# Reading a nanobody interface on a Micromonospora VOC domain protein

The surface covered here is a stretch of beta strands and neighboring loops, where aromatic and aliphatic side chains mix with polar and acidic ones. It belongs to a VOC domain-containing protein from Micromonospora, and the sequence may be just one domain of that protein. The binder is a 114-residue nanobody.

Target: MTISNAVTWFEIGTERPDEAQRFYGDLFGWRFTEEGTGETSYRTTEGAGAGIGGAIRGTAGTGPNYAIFYVQVTDVAETCRRAEAAGGKVVVPVKTNPNGLTLAHLLDPAGNHVGVFAPPPAGA

Starting nanobody: QVQLVESGGGLVQAEGSLRLSCLVSGDAFYNSWLGWYRQAPGKQREFVARINPMANTFYADSVRGRFTISKDNSKKTLYLQMGSLQPEDTAVYYCRLSRGGDYWGQGTQVTVSS

The predicted pose of the binder on its target:
């Protein structure tokens, strides 16, 4: 594994995903594809194609807006344990998506919001 | 250098199934958008399916529910499981890797007989 602990995704969490899509689309030319179903909007983009891609996630509630990057790790639960031992805080507990991807959100000791994820297991 | 090699194409009866594979020789596999496109004779190349680094998948309406894209990071291999194949699925299928530019395989022929 040669892309361990790399930043490979970004996510913009917002209660106003239509406005965010227009803003980033107009400003940077990003094109979005809706990939969420039902209750939560999740619109992905390759960005300008030269860097990492990401998504606009509709928060569907009163949660704070955010703009974070995700670090791709091999084990999200272990990363969360290490983060708390190092003075960070888990603010979105480990979640396994239907496709087998795991993710969590952390705060570093100064309160900066970051994400971590691990791709689905081999063969999934 | 990134190289993409498709395999798994062939001749199959309508309603049959095939699984395409795309072997990627490069570490760009892990943080790139990966996808399948197809080109039927006399037609433009068209989108079939794609998967992003977060393993979110997207499908053309014409294949949704019948095709499944997936990847295996340990084998650097992208897959397309094609079910309920119909004659209109006949095409050369191309693997695509997108990161700062597009990389394409040479294609694998899928032929669905009526």
């Amino acid at each position: 594994m040669t892309i361990s602990n790399a930043v490979t995704w970004f996510e913009i969490g917002t209660e106003r995903p239509d406005e965010a899509q227009r803003f980033y689309g107009d400003l940077f030319g990003w094109r979005f594809t809706e990939e969420g179903t039902g209750e939560t909007s999740y619109r992905t983009t390759e960005g300008a194609g030269a860097g990492i891609g990401g998504a606009i996630r509709g928060t569907a509630g009163t949660g704070p807006n955010y703009a974070i990057f995700y670090v791709q790790v091999t084990d999200v639960a272990e990363t969360c344990r290490r983060a708390e031992a190092a003075g960070g805080k888990v603010v979105v507990p480990v979640k396994t998506n239907p496709n087998g991807l795991t993710l969590a959100h952390l705060l570093d000791p100064a309160g900066n919001h970051v994400g971590v994820f691990a791709p689905p297991p081999a063969g999934a | 250098q990134v190289q993409l090699v498709e395999s798994g194409g062939g001749l199959v009866q309508a309603e049959g199934s095939l699984r395409l594979s795309c072997l990627v020789s490069g570490d760009a596999f892990y943080n790139s958008w990966l996808g399948w496109y197809r080109q039927a004779p006399g037609k433009q190349r068209e989108f079939v399916a794609r998967i992003n680094p977060m393993a979110n998948t997207f499908y053309a309406d014409s294949v949704r529910g019948r095709f499944t894209i997936s990847k295996d990071n340990s084998k650097k291999t992208l897959y397309l499981q094609m079910g309920s194949l119909q004659p209109e699925d006949t095409a050369v299928y191309y693997c695509r890797l997108s990161r700062g530019g597009d990389y394409w395989g040479q294609g694998t022929q899928v032929t669905v007989s009526s």

All structures and outcomes here are computed, with a model's rating of the interface judging each mutant in place of an experiment. Positions are numbered sequentially along each chain, not by an antibody scheme. A script chooses the nanobody's mutations, and each mutant is built on the running best and compared with it. The starting design has no reliably predicted pose.

## 1. Positions 30 and 53

Y to M at position 30 in CDR1, with P to W at position 53 in CDR2, is computed to be unfavorable. Neither parent nor mutant settles convincingly on the target, so contacts cannot explain the difference.

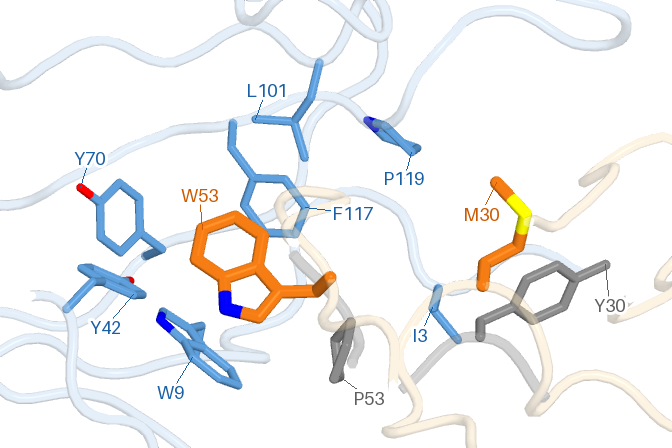
Y30M and P53W near target I3, W9 and F117, with old side chains in gray, new ones in orange and target residues in blue. Each close-up shows one of several predicted models, with close polar atoms joined by dashes; the text goes by what most predictions agree on, which may be fewer bonds.

## 2. Positions 30 and 50

Y to I at position 30 and R to L at position 50 in CDR2 come out behind in the prediction. Both make the surface greasier, and one removes a positive charge, but the pose is still too uncertain to suggest a cause.

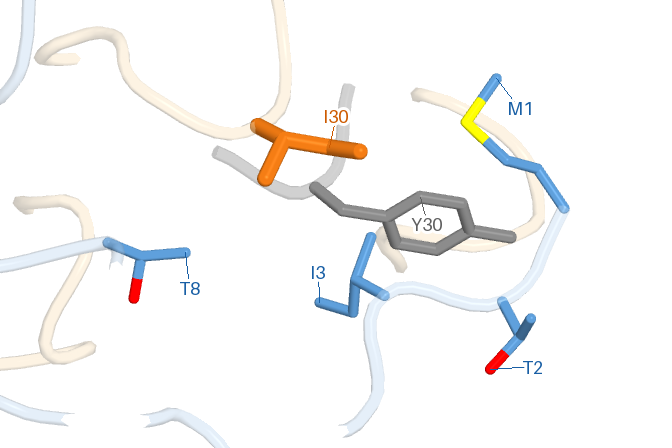
Y30I with target M1, T2, I3 and T8.

## 3. Positions 30 and 57

Y to F at position 30, paired with T to S at position 57 in CDR2, is computed to be about neutral. These are small trims, a hydroxyl and a methyl. F30 rests against target M1, while S57 finds no lasting partner. The starting design remains the running best.

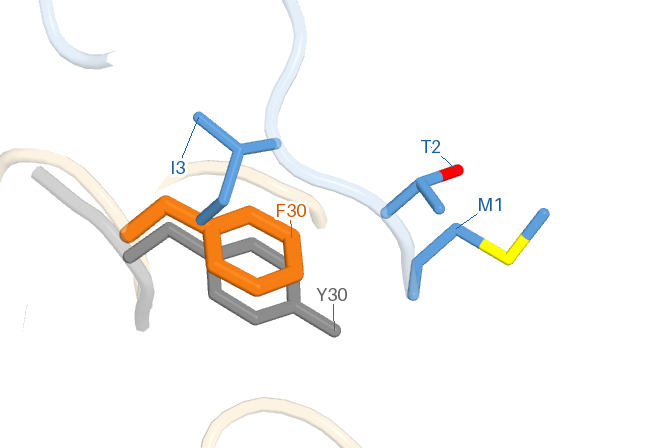
Y30F with target M1, T2 and I3.

## 4. Position 52

N to D at position 52 in CDR2 is computed to be favorable. A pose now emerges, with D52 against target W9. The side chain keeps its shape and gains a negative charge, though packing on a tryptophan does not explain why that helps. This mutant becomes the running best.

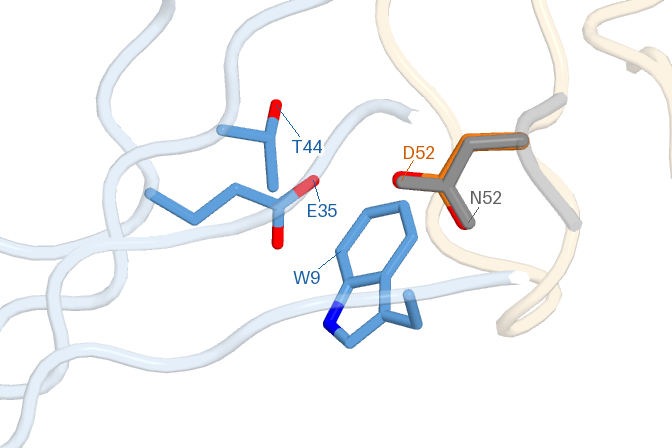
N52D with target W9, E35 and T44.

## 5. Positions 33 and 100

W to N at position 33 in CDR1 and G to S at position 100 in CDR3 come out behind in the prediction. The nanobody's W33 lies across target W9, T45, E46 and G53, whereas the small, polar N33 reaches only E46. S100 grazes target G49 and A50, just as the glycine does. Losing the broad ring is the likelier cost, although the mutations are not tested apart.

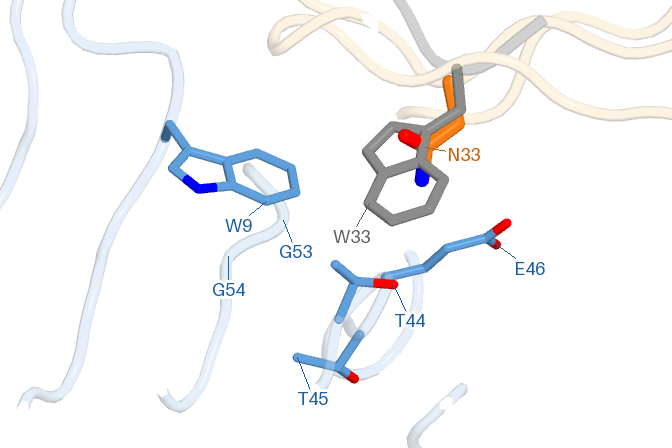
W33N with target W9, T45, E46 and G53.

## 6. Positions 58 and 96

The prediction puts F to Y at position 58 in CDR2, with R to H at position 96 in CDR3, behind the running best. Y58 keeps the contact with target T33 and adds a hydrogen bond to target T44. But H96, shorter and mostly uncharged, gives up the arginine's salt bridge to target E46, and the nanobody's R50 loses its hydrogen bond to T33. Those losses plausibly outweigh the new bond.

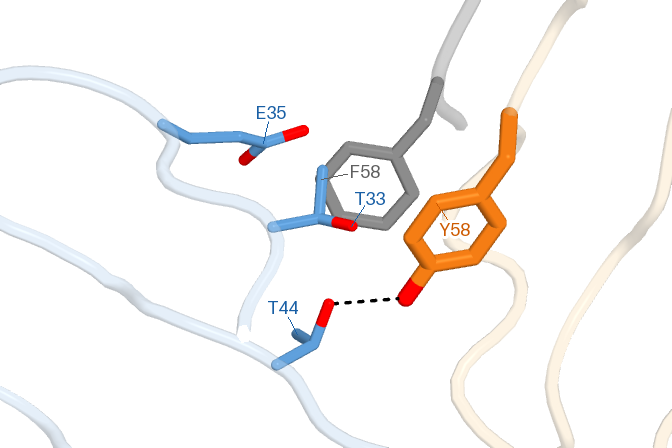
F58Y with target T33, E35 and T44.

## 7. Positions 52 and 58

D to A at position 52 together with F to H at position 58 is computed to be unfavorable. A52 still meets target W9, H58 still meets target T33, and the nanobody's N56 gains contact with target T44. Both new side chains are smaller and may fit less snugly, but the contacts show no clear cause.

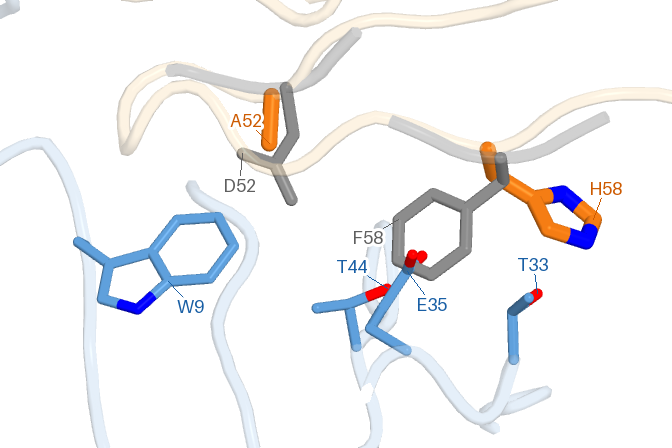
D52A and F58H with target W9, T33, E35 and T44.

## 8. Positions 33 and 54

W to F at position 33 and M to I at position 54 in CDR2 come out behind in the prediction, and the pose becomes uncertain. In the running best, M54 lies among target W9, L101 and F117, its backbone hydrogen bonded to target N99. Isoleucine is also hydrophobic, but it branches near the backbone and may not reach as far. The smaller ring at 33 could contribute too.

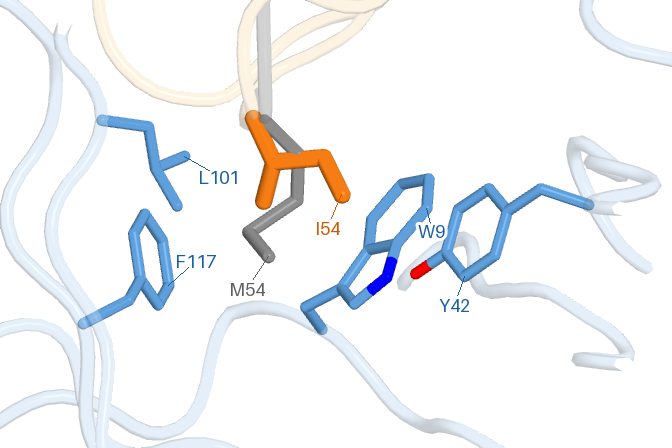
M54I with target W9, Y42, L101 and F117.

## 9. Positions 53, 56, 96 and 98

This mutant combines P to Y at position 53, N to Q at 56, R to F at 96 and S to R at 98, and is computed to be strongly unfavorable. No dependable pose survives. In the parent, CDR2's P53 and N56 sit against target W9 and Y42, respectively. In CDR3, R96 forms its salt bridge with target E46 and S98 hydrogen bonds to the same glutamate. With so much disturbed, no single mutation can take the blame.

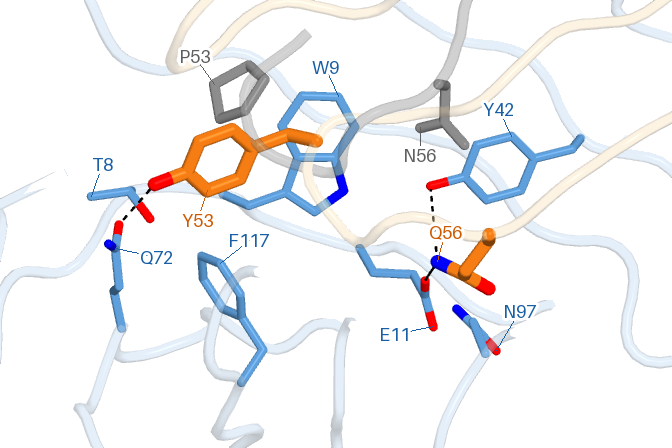
P53Y and N56Q with target T8, W9, Y42 and F117.

## 10. Positions 27 and 50

D to F at position 27 in CDR1, with R to Y at position 50, falls far behind in the prediction. The model no longer places the nanobody reliably. D27 only brushes target T2, while R50 hydrogen bonds to target T33, so replacing the long, flexible arginine with a rigid ring seems the more likely problem.

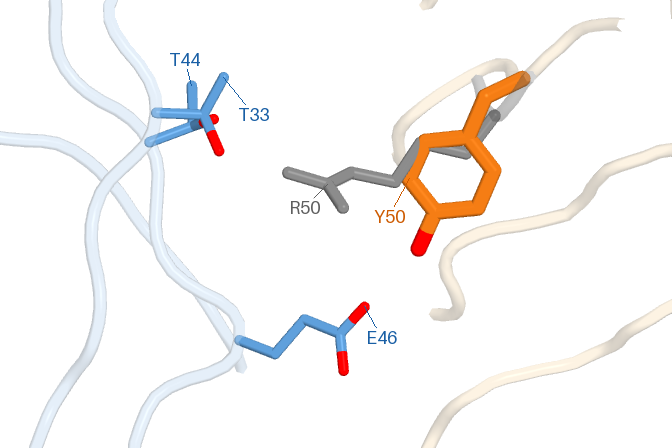
R50Y with target T33, T44 and E46.

## 11. Positions 27, 33, 52 and 54

D to T at position 27, W to T at 33, D to V at 52 and M to I at 54 are together computed to be very unfavorable. The pose dissolves. The original residues at 33, 52 and 54 all touch target W9, and their short, beta-branched replacements probably cannot cover its ring in the same way.

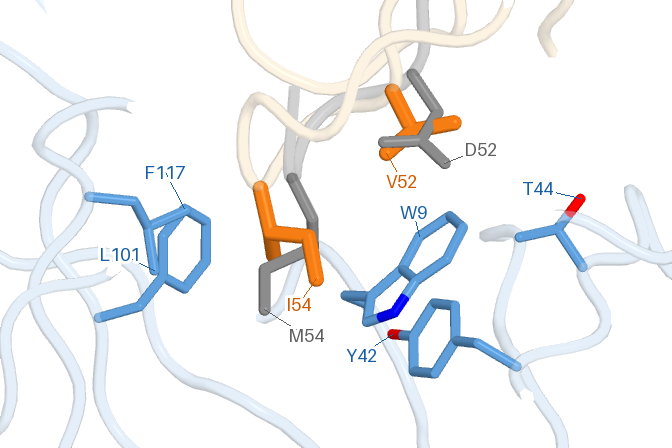
D52V and M54I with target W9, Y42, T44, L101 and F117.

## 12. Positions 50 and 96

R to Y at both position 50 and position 96 comes out far behind in the prediction, without a trustworthy pose. The arginines supply a hydrogen bond to target T33 and a salt bridge to target E46. Tyrosine can donate a hydrogen bond, but it has no positive charge to offer this acidic part of the surface.

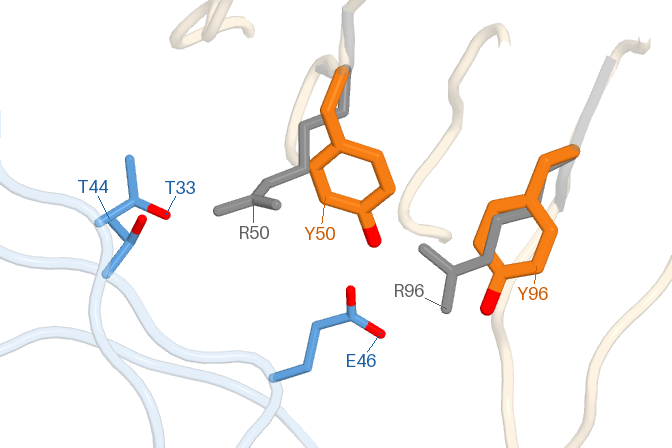
R50Y and R96Y laid onto the earlier design's pose, with target T33, T44 and E46.

## 13. Positions 33 and 54

W to F at position 33 with M to F at position 54 comes out ahead in the prediction. F33 keeps the tryptophan's contacts with target W9, T45, E46 and G53. F54 retains the methionine's packing on target W9, L101 and F117 and extends it to Y70 and L103, though the backbone bond to target N99 drops out.

Mutant 8 differs from this one only at position 54, so phenylalanine is favored over isoleucine there, presumably because it fills the hydrophobic patch better. Both mutations join the running best.

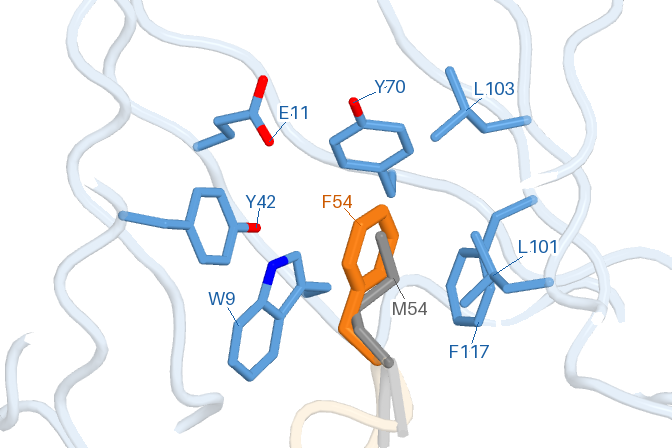
M54F with target W9, Y70, L101, L103 and F117.

## 14. Position 30

On its own, Y to N at position 30 is computed to be unfavorable. Y30 only skims target Q72, and N30 skims target I3 and Q72. Such faint contacts do not account for the result.

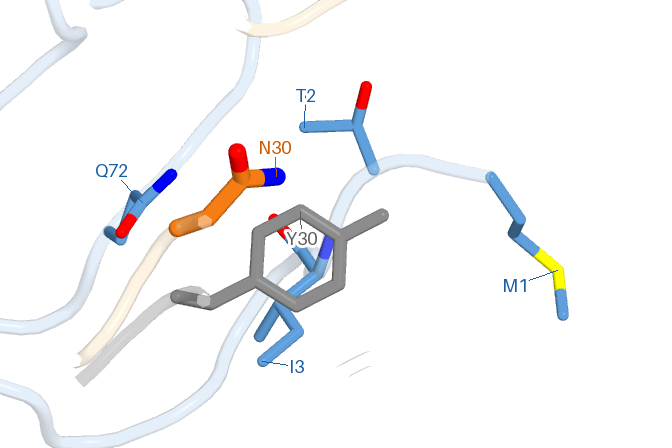
Y30N with target M1, T2, I3 and Q72.

## 15. Positions 31 and 98

N to S at position 31 in CDR1 and S to G at position 98 are computed to be favorable as a pair. S31 stays against target T8. G98 gives up the hydrogen bond to target E46, while the nanobody's F33 gains contact with target T44. Smaller side chains may let the loops settle closer, but neither mutation is isolated. Both are carried forward.

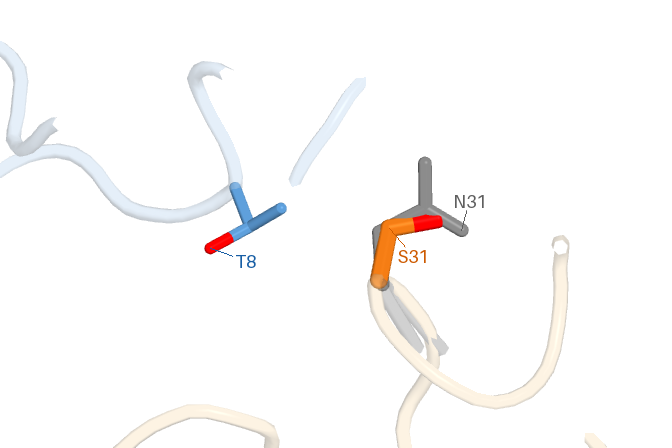
N31S with target T8.

## 16. Positions 28, 30, 52 and 58

A to L at position 28 in CDR1, Y to N at 30, D to N at 52 and F to L at 58 come out ahead in the prediction. Position 28 has no stable target contact before or after. N30 trades the tyrosine's packing on target T2 for light touches on T8 and Q72, and N52 stays on target W9. L58 withdraws from target E35 and only grazes T33.

Meanwhile, the nanobody's R50 swaps its bond to target T33 for a salt bridge with E35, its N56 also meets E35, and its R99 hydrogen bonds to the backbone of target G51. A smaller residue at 58 and one less negative charge at 52 may make room for R50 to pair with E35.

All four mutations enter the running best, even though Y30N loses alone and D52N undoes an earlier gain. A mutation's effect may depend on the rest of the design.

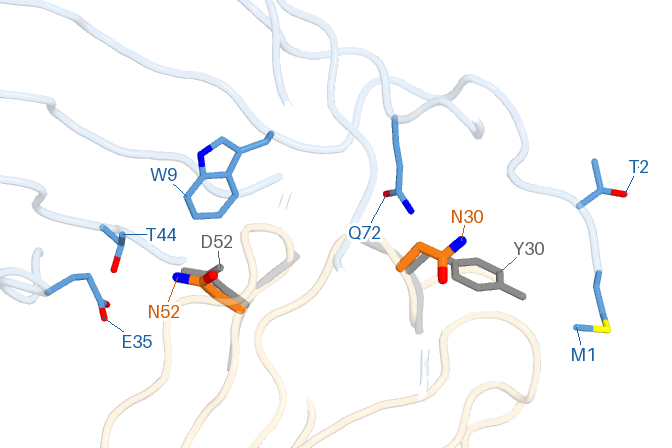
Y30N and D52N with target T2, W9, E35, T44 and Q72.

## 17. Positions 33 and 53

F to D at position 33 plus P to I at position 53 is computed to be strongly unfavorable, leaving no reliable pose. Both original residues lie against target W9, and F33 also covers target T45 and E46. Aspartate removes the ring and would put a negative charge beside E46, while losing proline may loosen CDR2.

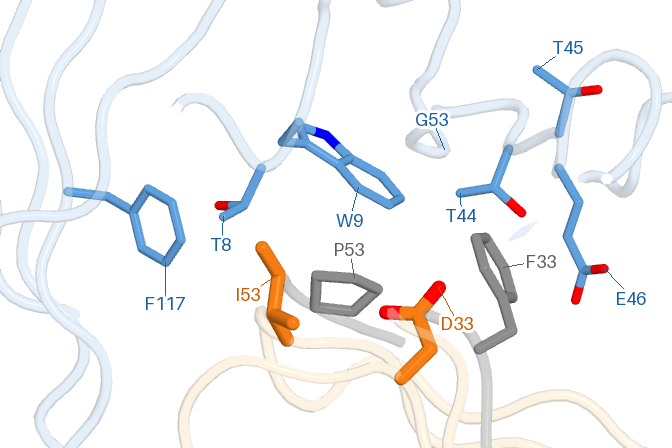
F33D and P53I with target W9, T45, E46 and F117.

## 18. Positions 33 and 96

F to Q at position 33 and R to H at position 96 come out far behind in the prediction. Q33 hydrogen bonds to target E46 but leaves target W9 and T45, and H96 again loses the salt bridge to E46. One new hydrogen bond appears to be poor compensation for both aromatic packing and a charge pair.

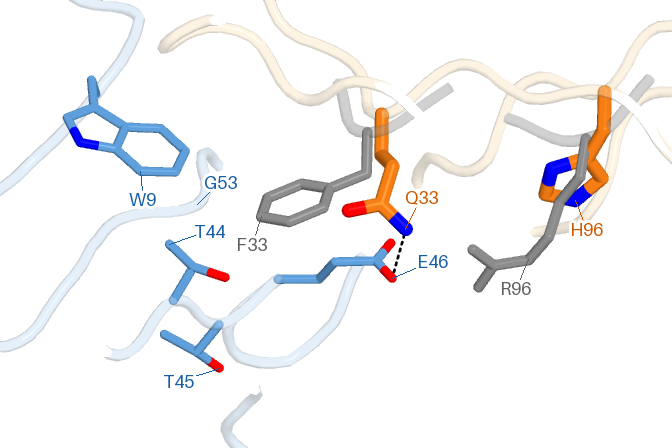
F33Q and R96H with target W9, T45 and E46.

## What the predictions favor on this target

Mutant 16 is the best design overall, far ahead of the start in the prediction and with a confidently modelled interface. It carries A28L, Y30N, N31S, W33F, M54F, F58L and S98G, with position 52 back at its original asparagine.

Final nanobody: QVQLVESGGGLVQAEGSLRLSCLVSGDLFNSSFLGWYRQAPGKQREFVARINPFANTLYADSVRGRFTISKDNSKKTLYLQMGSLQPEDTAVYYCRLGRGGDYWGQGTQVTVSS

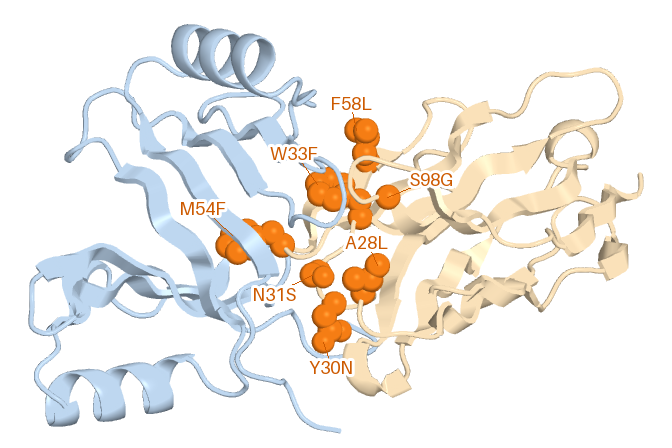
The final complex, with the target in pale blue, the nanobody in pale orange and side chains that differ from the start as orange spheres.

The predictions favor a hydrophobic center built around target W9. The nanobody's F54 packs against it and against target Y42, Y70, L101, L103 and F117. An aromatic ring at position 33 spans target W9, T45 and E46, while P53 and a compact polar residue at 52 complete the cover. The backbones of the nanobody's F54 and A55 hydrogen bond to target N99.

Around that center, they favor arginines: R96 paired with target E46, R50 with target E35, and R99 bonded to the backbone of target A50 and G51. Smaller side chains at 31, 58 and 98 suit the final design, though each arrives alongside other changes.

The changes to avoid, judging from mutants that carry several at once, are polar or acidic residues at 33, isoleucine at 54, larger replacements for P53, and the loss of arginine at 50 or 96.